# Nanobody mutations against a GntR-family regulatory protein

The target was a GntR-family regulatory protein from Kibdelosporangium aridum, possibly a single domain of it.

Target sequence: MVLPRALYERVADDLAARITFGDIPPGTWLPGERDLAREYAVSPQTVHKAVGLLFEWRLVRTVRTKGALVLSLHE

Starting nanobody, numbered sequentially along the chain: QVQLVESGGGLVQAGGSLRLSCAASGYTDSIPIMGWFRQAPGKEREGVAAMLLSPGLTLYADSVKGRFTISRDKGKNTVYLQMDSLKPEDTATYYCAAFELYTTDGREIHWGQGTQVTVSS

Predicted starting complex, target first:
């Protein structure tokens, strides 16, 4: 049985699609977590968890003090 | 080196269905994503659907959500795109893509040769 997806998982799914389909260019930084929270109308904590999933899925690399670098098709 | 072969394209009437297949050979453990892009004449290539092969996460463009379904054969490097409720605007050449995320020479997209999908009114 598949459990319903939580809000942070749905945010991660949308970001993963944007990364995979090229809407967020490879070799660039994700928008800041505060900006993403505003964009998705969710809490910053929800965005933080979503970015954690992107890291687990190997779509980004987190760099202390700089953010999440999009790992993708054009580097 | 990865090679991708698409099949399943064709001509259908609006509202119809088609199923595309993409068989990958030469696959390595460094390819975590397979998916589909499409390009209509005079337009930029756009993403349609993709699957992260681990954990099996599926991703869709907004324009195809609810109509298209990506899937794979377990234990095989073959992905499928089930296309239902087709519209004339889905007419395009559909390309299978496989993505490498962690190569030292950069990340590359491996493309299939493309298969034509034509949806008539």
């Amino acid at each position: 049985m598949v459990l319903p997806r939580a809000l942070y998982e749905r945010v991660a799914d949308d970001l993963a699609a944007r990364i995979t389909f090229g809407d967020i260019p490879p070799g660039t930084w994700l928008p800041g977590e505060r900006d993403l929270a505003r964009e998705y109308a969710v809490s910053p904590q929800t965005v933080h968890k979503a970015v954690g999933l992107l890291f687990e899925w190997r779509l980004v690399r987190t760099v202390r003090t700089k953010g999440a670098l999009v790992l993708s098709l054009h580097e | 080196q990865v090679q991708l072969v698409e099949s399943g394209g064709g001509l259908v009437q609006a509202g119809g269905s088609l199923r595309l297949s993409c068989a990958a050979s030469g696959y390595t453990d460094s390819i975590p994503i397979m998916g589909w892009f499409r390009q209509a004449p005079g337009k930029e290539r756009e993403g349609v659907a993709a699957m992260l092969l681990s954990p099996g996460l599926t991703l869709y463009a907004d324009s195809v959500k609810g109509r298209f379904t990506i899937s794979r054969d377990k234990g095989k490097n073959t992905v499928y795109l089930q296309m239902d409720s087709l519209k004339p605007e889905d007419t395009a050449t559909y390309y299978c893509a496989a993505f490498e995320l962690y190569t030292t020479d950069g990340r590359e997209i491996h493309w299939g040769q493309g298969t034509q999908v034509t949806v008539s009114s």

Every structure and binding outcome described here was computed, and none was measured.

## CDR3 and the target's R58 and L73

The first variant carried Y102W in CDR3. In the starting design, which served as the reference, Y102 only grazed the target's R58. Following Y102W, the binder was predicted to bind the target more weakly. No reliable pose emerged, so the tryptophan's contacts were unknown; its larger ring system may have been hard to accommodate.

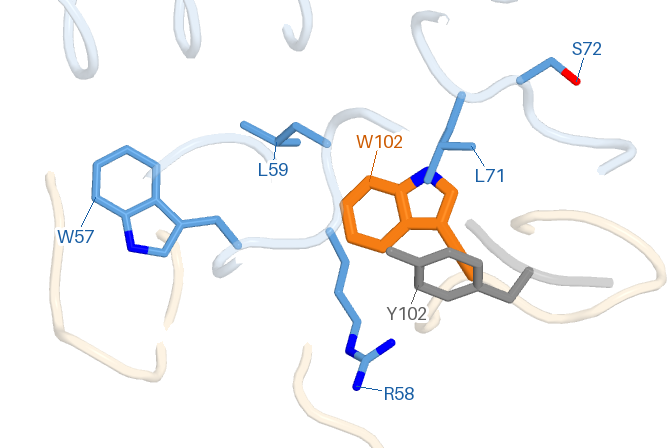
Y102W near the target's W57, R58, L59, L71 and S72, with the old side chain in gray, the new one in orange and target residues in blue. Throughout, dashed lines are the polar contacts of just the one model drawn; only those that persist from model to model count as bonds in the text.

I109Y changed a CDR3 isoleucine that rested against the target's L73. On this prediction, I109Y would make binding weaker. The variant could not be placed with confidence. Isoleucine against leucine is a compact aliphatic pairing, which a long, flat ring with a polar tip may have matched poorly.

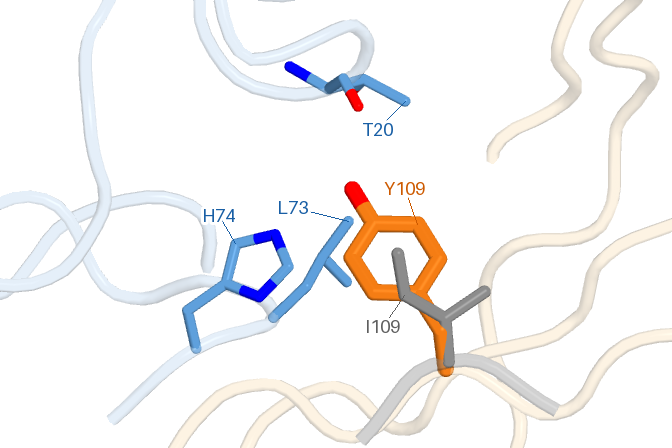
I109Y laid onto the reference pose, with the target's T20, L73 and H74.

## CDR1 and CDR2 at the target's helices

The binder's L59, in CDR2, lay across the target's helical residues A16, A17, T20 and F21. One variant enlarged it with L59F. I'd call L59F a predicted loser for binding the target. Its pose was uncertain. Alanines leave a shallow, nonpolar surface on a helix, and a rigid ring perhaps fitted that surface less well than leucine.

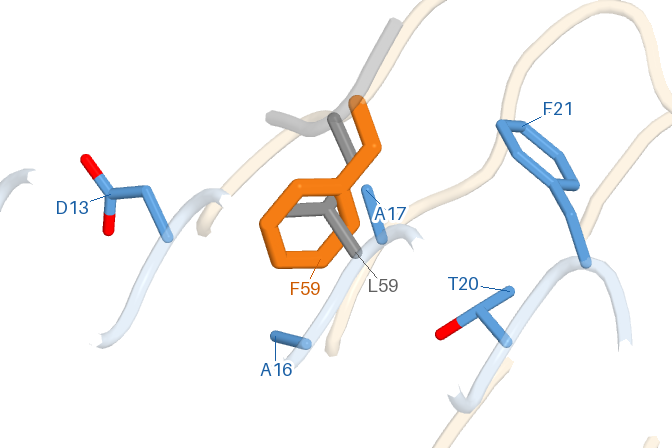
L59F beside the target's D13, A16, A17, T20 and F21.

I33K put a charge in CDR1, where I33 lightly brushed the target's T20 and L59. Note: I33K was expected to weaken the complex with the target. There was no dependable pose to inspect. Lysine gives up favorable contact with water when buried, and these uncharged neighbors probably offered little in return.

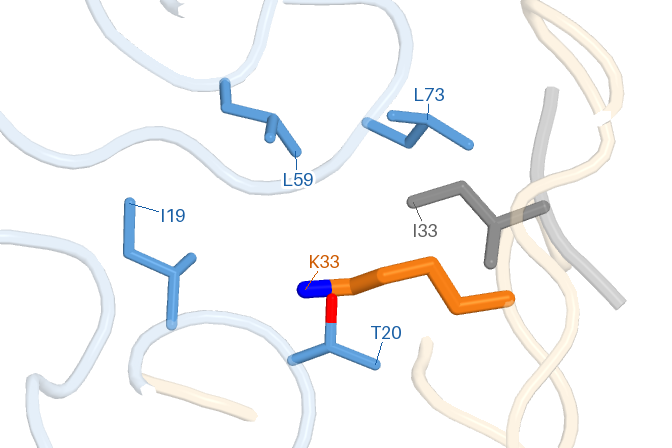
I33K near the target's I19, T20, L59 and L73.

L59I swapped the binder's leucine over the target's A16, A17, T20 and F21 for its isomer. Should L59I be adopted, the model suggested, the target would be held more weakly. The binding arrangement was left unresolved. Size and hydrophobicity hardly changed, which pointed to shape: isoleucine branches closer to the backbone than leucine does.

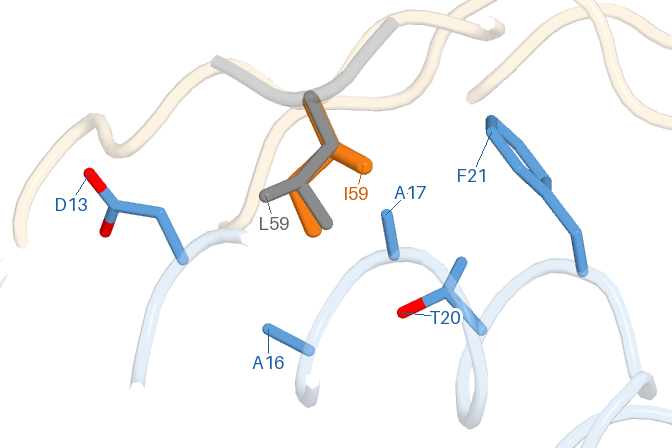
L59I with the target's D13, A16, A17, T20 and F21.

P55V replaced a CDR2 proline that sat against the target's W57. Following P55V, the computed binding was weaker. No trustworthy pose was found, leaving the cause open. Proline both restrains a loop and stacks well on aromatic rings, and either property might have mattered in this reference.

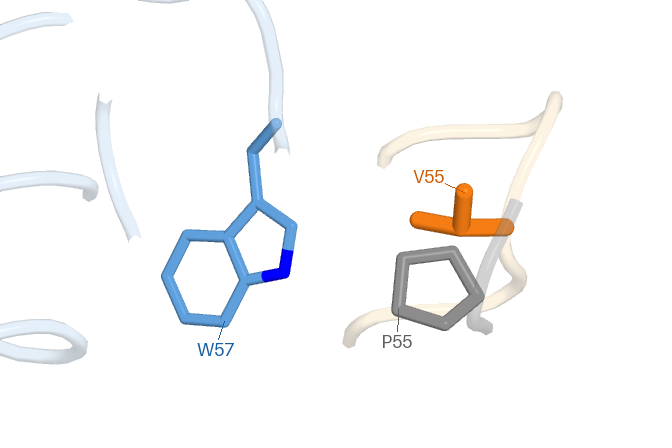
P55V next to the target's W57.

L59D made an acid of the binder's leucine that covered the target's A16, A17, T20 and F21. On this prediction, L59D would loosen binding. The model did not settle on a pose. Aspartate would bring a charge to a largely nonpolar patch, near the target's acidic D13 and D14, so lost packing and repulsion were both plausible.

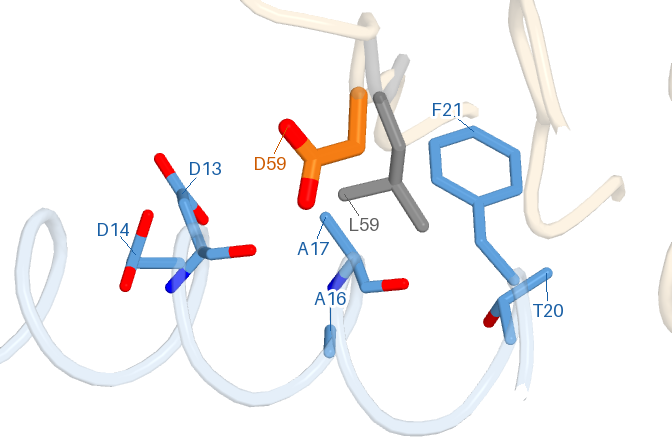
L59D laid onto the reference pose, with the target's D13, D14, A16, A17, T20 and F21.

## CDR3 along the target's R61 and C-terminal tail

Y102L put an aliphatic side chain in place of the CDR3 tyrosine that skimmed the target's R58. I'd call Y102L a winner for binding the target, by a large predicted margin, and this variant became the reference.

L102 packed against the target's H74, and contacts changed elsewhere in the loop. The binder's F99 reached the target's T20, while the binder's D105 packed against the target's R61 and formed a backbone hydrogen bond with its S72. The binder's R107 lost its packing on the target's L73. Taken with Y102W, this suggested that a smaller side chain at 102 let CDR3 seat itself along the target's tail. Backbone hydrogen bonds need close, well-aligned chains, which a bulky ring may have prevented.

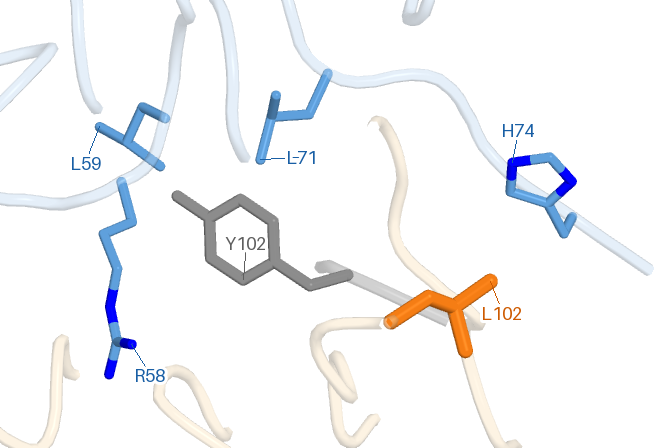
Y102L among the target's R58, L59, L71 and H74.

A50P+D105Q altered both CDR2 and CDR3. The binder's A50 had touched the target's F21, and D105 had made a salt bridge with the target's R61 alongside its backbone bond to S72. Note: A50P+D105Q was expected to weaken the complex greatly. No credible pose remained. Proline can distort a strand and glutamine lacks the charge for a salt bridge, but the pair did not show how much each contributed.

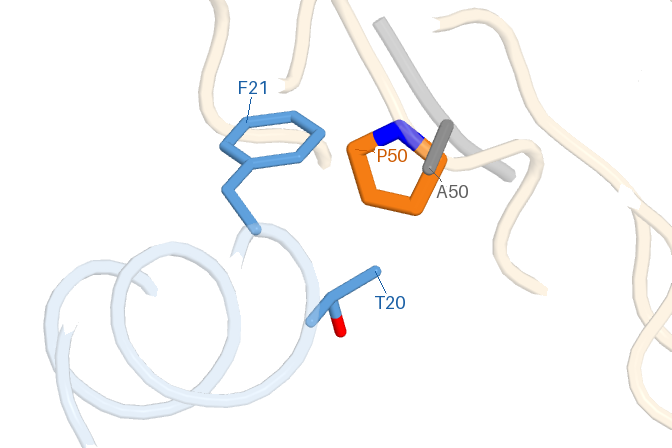
A50P laid onto the reference pose, with the target's T20 and F21.

E108D shortened a CDR3 glutamate that had only marginal contact with the target's H74. Should E108D be adopted, the target was predicted to be held far more weakly. The variant had no well-defined pose. The charge was preserved and the old contact was slight, so the contacts did not explain a loss this large.

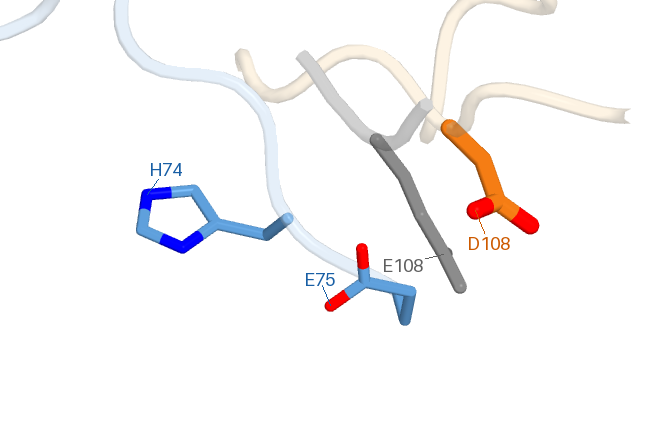
E108D near the target's H74 and E75.

D105L changed, on its own, the binder aspartate that paired with the target's R61 and bonded through its backbone to S72. Following D105L, the binder was modelled as binding much more weakly.

The pose shifted, and L105 merely brushed the target's R58. The binder's I33 moved onto the target's A16 and A17, and the binder's L52 onto D13. In CDR2, L52 and P55 both left the target's W57, and L57 left D13. Leucine cannot pair with arginine's charge, so the likely reading was that the salt bridge had helped hold the whole binder in register.

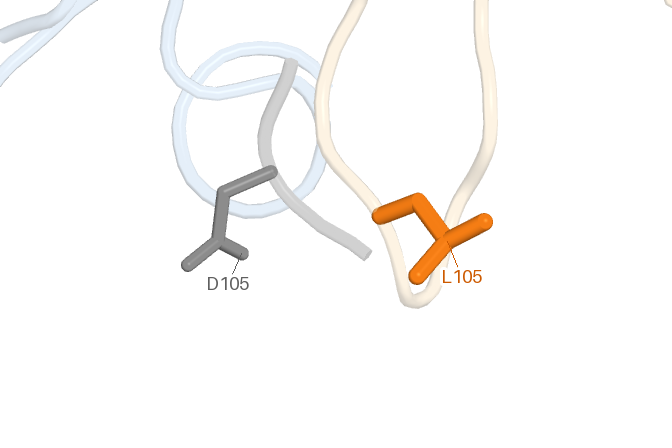
D105L with the old binder laid onto the new pose, where no target residue is close enough to be drawn.

G106T added a side chain at a CDR3 glycine that had barely reached the target's L71 and S72. On this prediction, G106T would make binding stronger, and the variant took over as the reference, with L102 retained. T106 packed against the target's H74. Threonine probably supplied contact surface that glycine lacked, and it may also have made the loop less flexible.

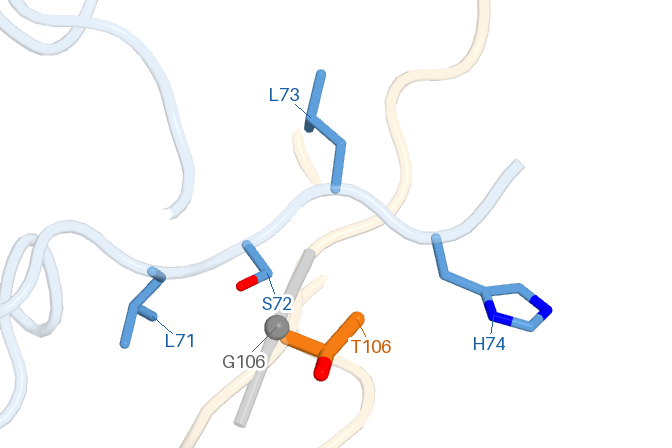
G106T beside the target's L71, S72, L73 and H74.

## The helix face and the tail

L59V+E108H changed the binder's L59, which in this reference rested on the target's A16 and A17, and its E108, still only just touching the target's H74. I'd call L59V+E108H a loser for binding the target, as computed. V59 contacted A17 and F21 but no longer A16, and H108 stayed at the fringe of H74. Valine's early branching recalled L59I, yet position 108 had also proved sensitive, so neither mutation could be singled out.

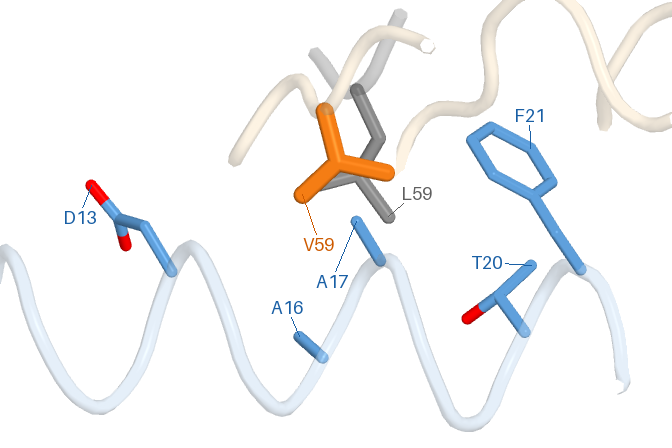
L59V against the target's D13, A16, A17, T20 and F21.

E108K reversed the charge of that same binder glutamate at the edge of the target's H74. Note: E108K was expected to leave a far weaker complex. The binder adopted a different pose, in which K108 had no persistent contact with the target. Charge alone could not account for this position, since aspartate had also fared badly. Glutamate may have supported the loop's shape in a way that its target contacts did not reveal.

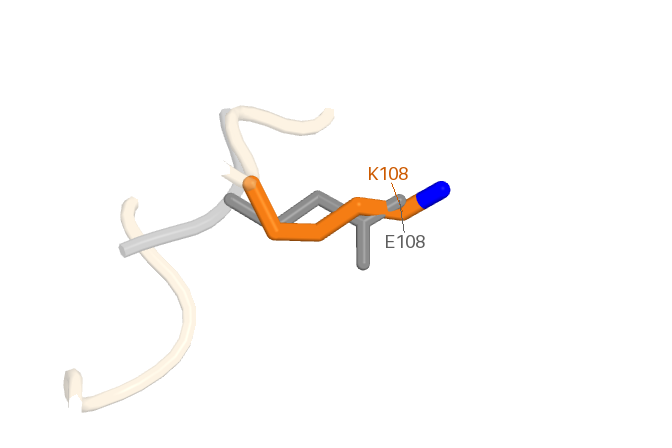
E108K with the old binder laid onto the new pose, where no target residue lies near enough to be drawn.

## CDR1 and CDR3 at the target's R58 and L71

P32Y+R107Q combined mutations in CDR1 and CDR3. The binder's P32 had no lasting target contact, while R107 lay against the target's L71 and made backbone hydrogen bonds with S72 and H74. Should P32Y+R107Q be adopted, the prediction was that the target would be held far more tightly. Both mutations joined L102 and T106 in the new reference.

Y32 packed against the target's R58, and the neighboring I33 of the binder now packed against the target's T20. Q107 kept the arginine's contacts and added a hydrogen bond to the backbone of L71. An aromatic face suits arginine's flat guanidinium group, and a glutamine amide is a good partner for exposed backbone. Either or both could have produced the gain, as neither was tested alone.

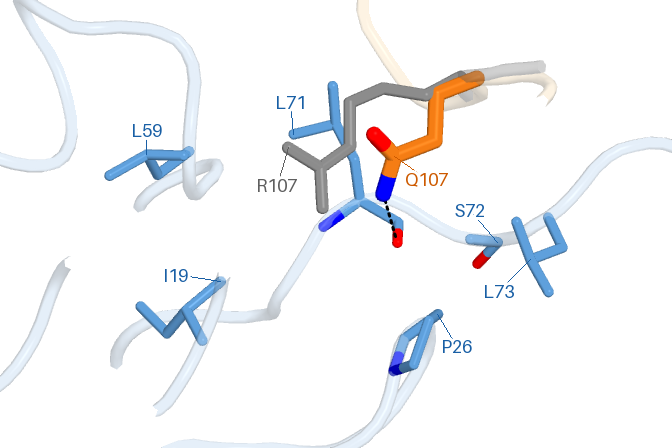
R107Q with the target's I19, P26, L59, L71, S72 and L73.

T104D+Q107V replaced the binder's T104, in glancing contact with the target's R61 and L71, and Q107, with its hydrogen bond to L71. Following T104D+Q107V, predicted binding was about as strong as before, and the reference was kept.

D104 only brushed L71 and formed no salt bridge with R61. V107 lost the side-chain hydrogen bond but preserved the packing on L71 and the backbone bonds to S72 and H74. Elsewhere, the binder's Y32 gained a hydrogen bond to the backbone of the target's R58, and E108 packed against the target's H74. The glutamine's bond therefore seemed dispensable here, although those gains may have offset its loss.

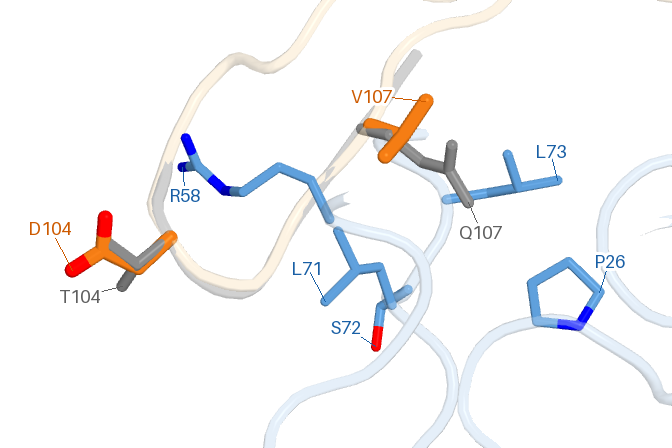
T104D+Q107V near the target's P26, R58, L71, S72 and L73.

## CDR2 at the target's W57 and helix face

P55I exchanged the CDR2 proline on the target's W57 for isoleucine. On this prediction, P55I would make binding little different, so the reference stood. I55 packed on W57 as well, showing that proline was not essential in this model. The similar valine had done worse in the starting design. The other contacts gained since then may have made this position more forgiving, but side chain and background both differed between the variants.

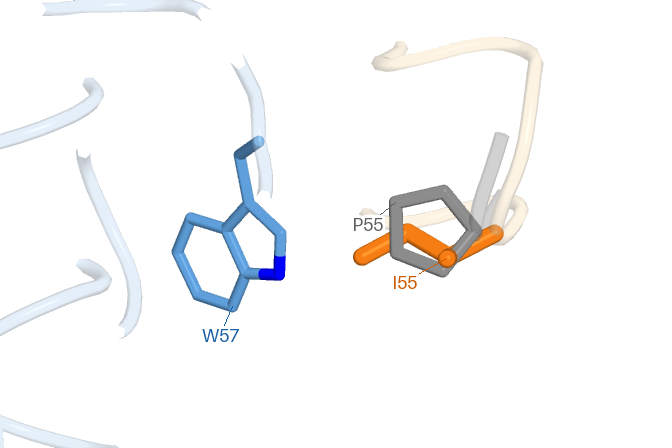
P55I against the target's W57.

L59F+Q107S changed the binder's L59, now on the target's A16, A17 and T20, and Q107, which both packed on and hydrogen-bonded to the target's L71. I'd call L59F+Q107S a loser for predicted binding, and neither mutation was kept.

F59 reached the target's D13 and F21 and stayed on A16 and A17, but lost T20. S107 retained only the backbone bonds to S72 and H74. The ring touched more of the helix without necessarily fitting it better, in line with L59F alone, while serine gave up the L71 packing that arginine, glutamine and valine had provided. Either change could have been responsible.

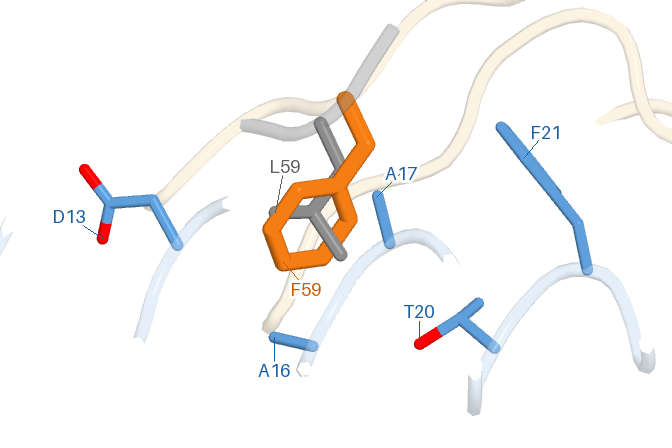
L59F with the target's D13, A16, A17, T20 and F21.

L52V trimmed a CDR2 leucine that leaned on the target's W57. Note: L52V was expected to leave the complex essentially unchanged, and it did not replace the reference. V52 made only light contact with W57. With the binder's P55 and L57 also covering that ring in the reference, close packing from position 52 was probably not critical.

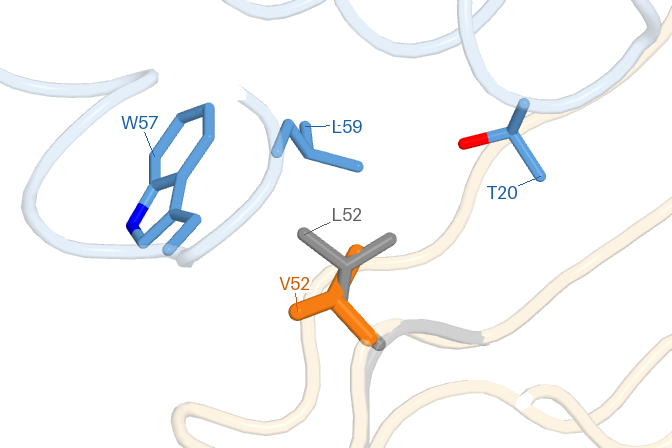
L52V near the target's T20, W57 and L59.

## What the target favored

The best design overall carried P32Y+Y102L+G106T+R107Q. It was predicted to bind far better than the starting design, and its interface was modelled with confidence.

Final sequence: QVQLVESGGGLVQAGGSLRLSCAASGYTDSIYIMGWFRQAPGKEREGVAAMLLSPGLTLYADSVKGRFTISRDKGKNTVYLQMDSLKPEDTATYYCAAFELLTTDTQEIHWGQGTQVTVSS

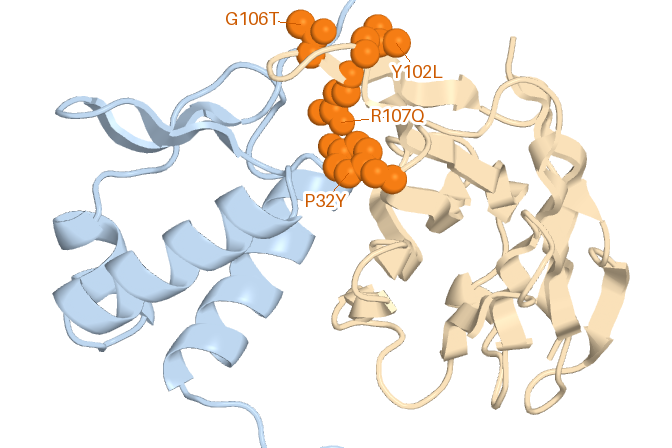
The whole final complex, with the target in pale blue, the binder in pale orange and side chains that differ from the start as orange spheres.

The predictions favored a CDR3 lying close along the target's tail, with backbone hydrogen bonds from binder positions 105 and 107 to the target's S72 and H74. Leucine at 102 and threonine at 106 suited the target's H74, isoleucine at 109 suited its L73, and aspartate at 105 supplied the charge partner for its R61. Position 107 appeared to want enough side chain to cover the target's L71, with glutamine or valine serving in the combinations tested. The target's R58 was met by the binder's L101 and Y32, the latter supported only as part of a pair of mutations.

On the target's helices, the predictions favored nonpolar cover. The binder's L59 lay over A16, A17 and T20, its I33 and F99 met T20, and its F37 and A50 met F21. The target's W57 took hydrophobic side chains from binder positions 52, 55 and 57, with L57 also reaching the target's D13. Valine at 52 and isoleucine at 55 were each tolerated in the final background.

The predictions argued against aromatic bulk at binder positions 102 and 109, lysine at 33, and loss of the acid at 105. They also favored leaving the binder's L59 and E108 alone: every variant that changed either was computed to bind worse, even though E108 scarcely touched the target.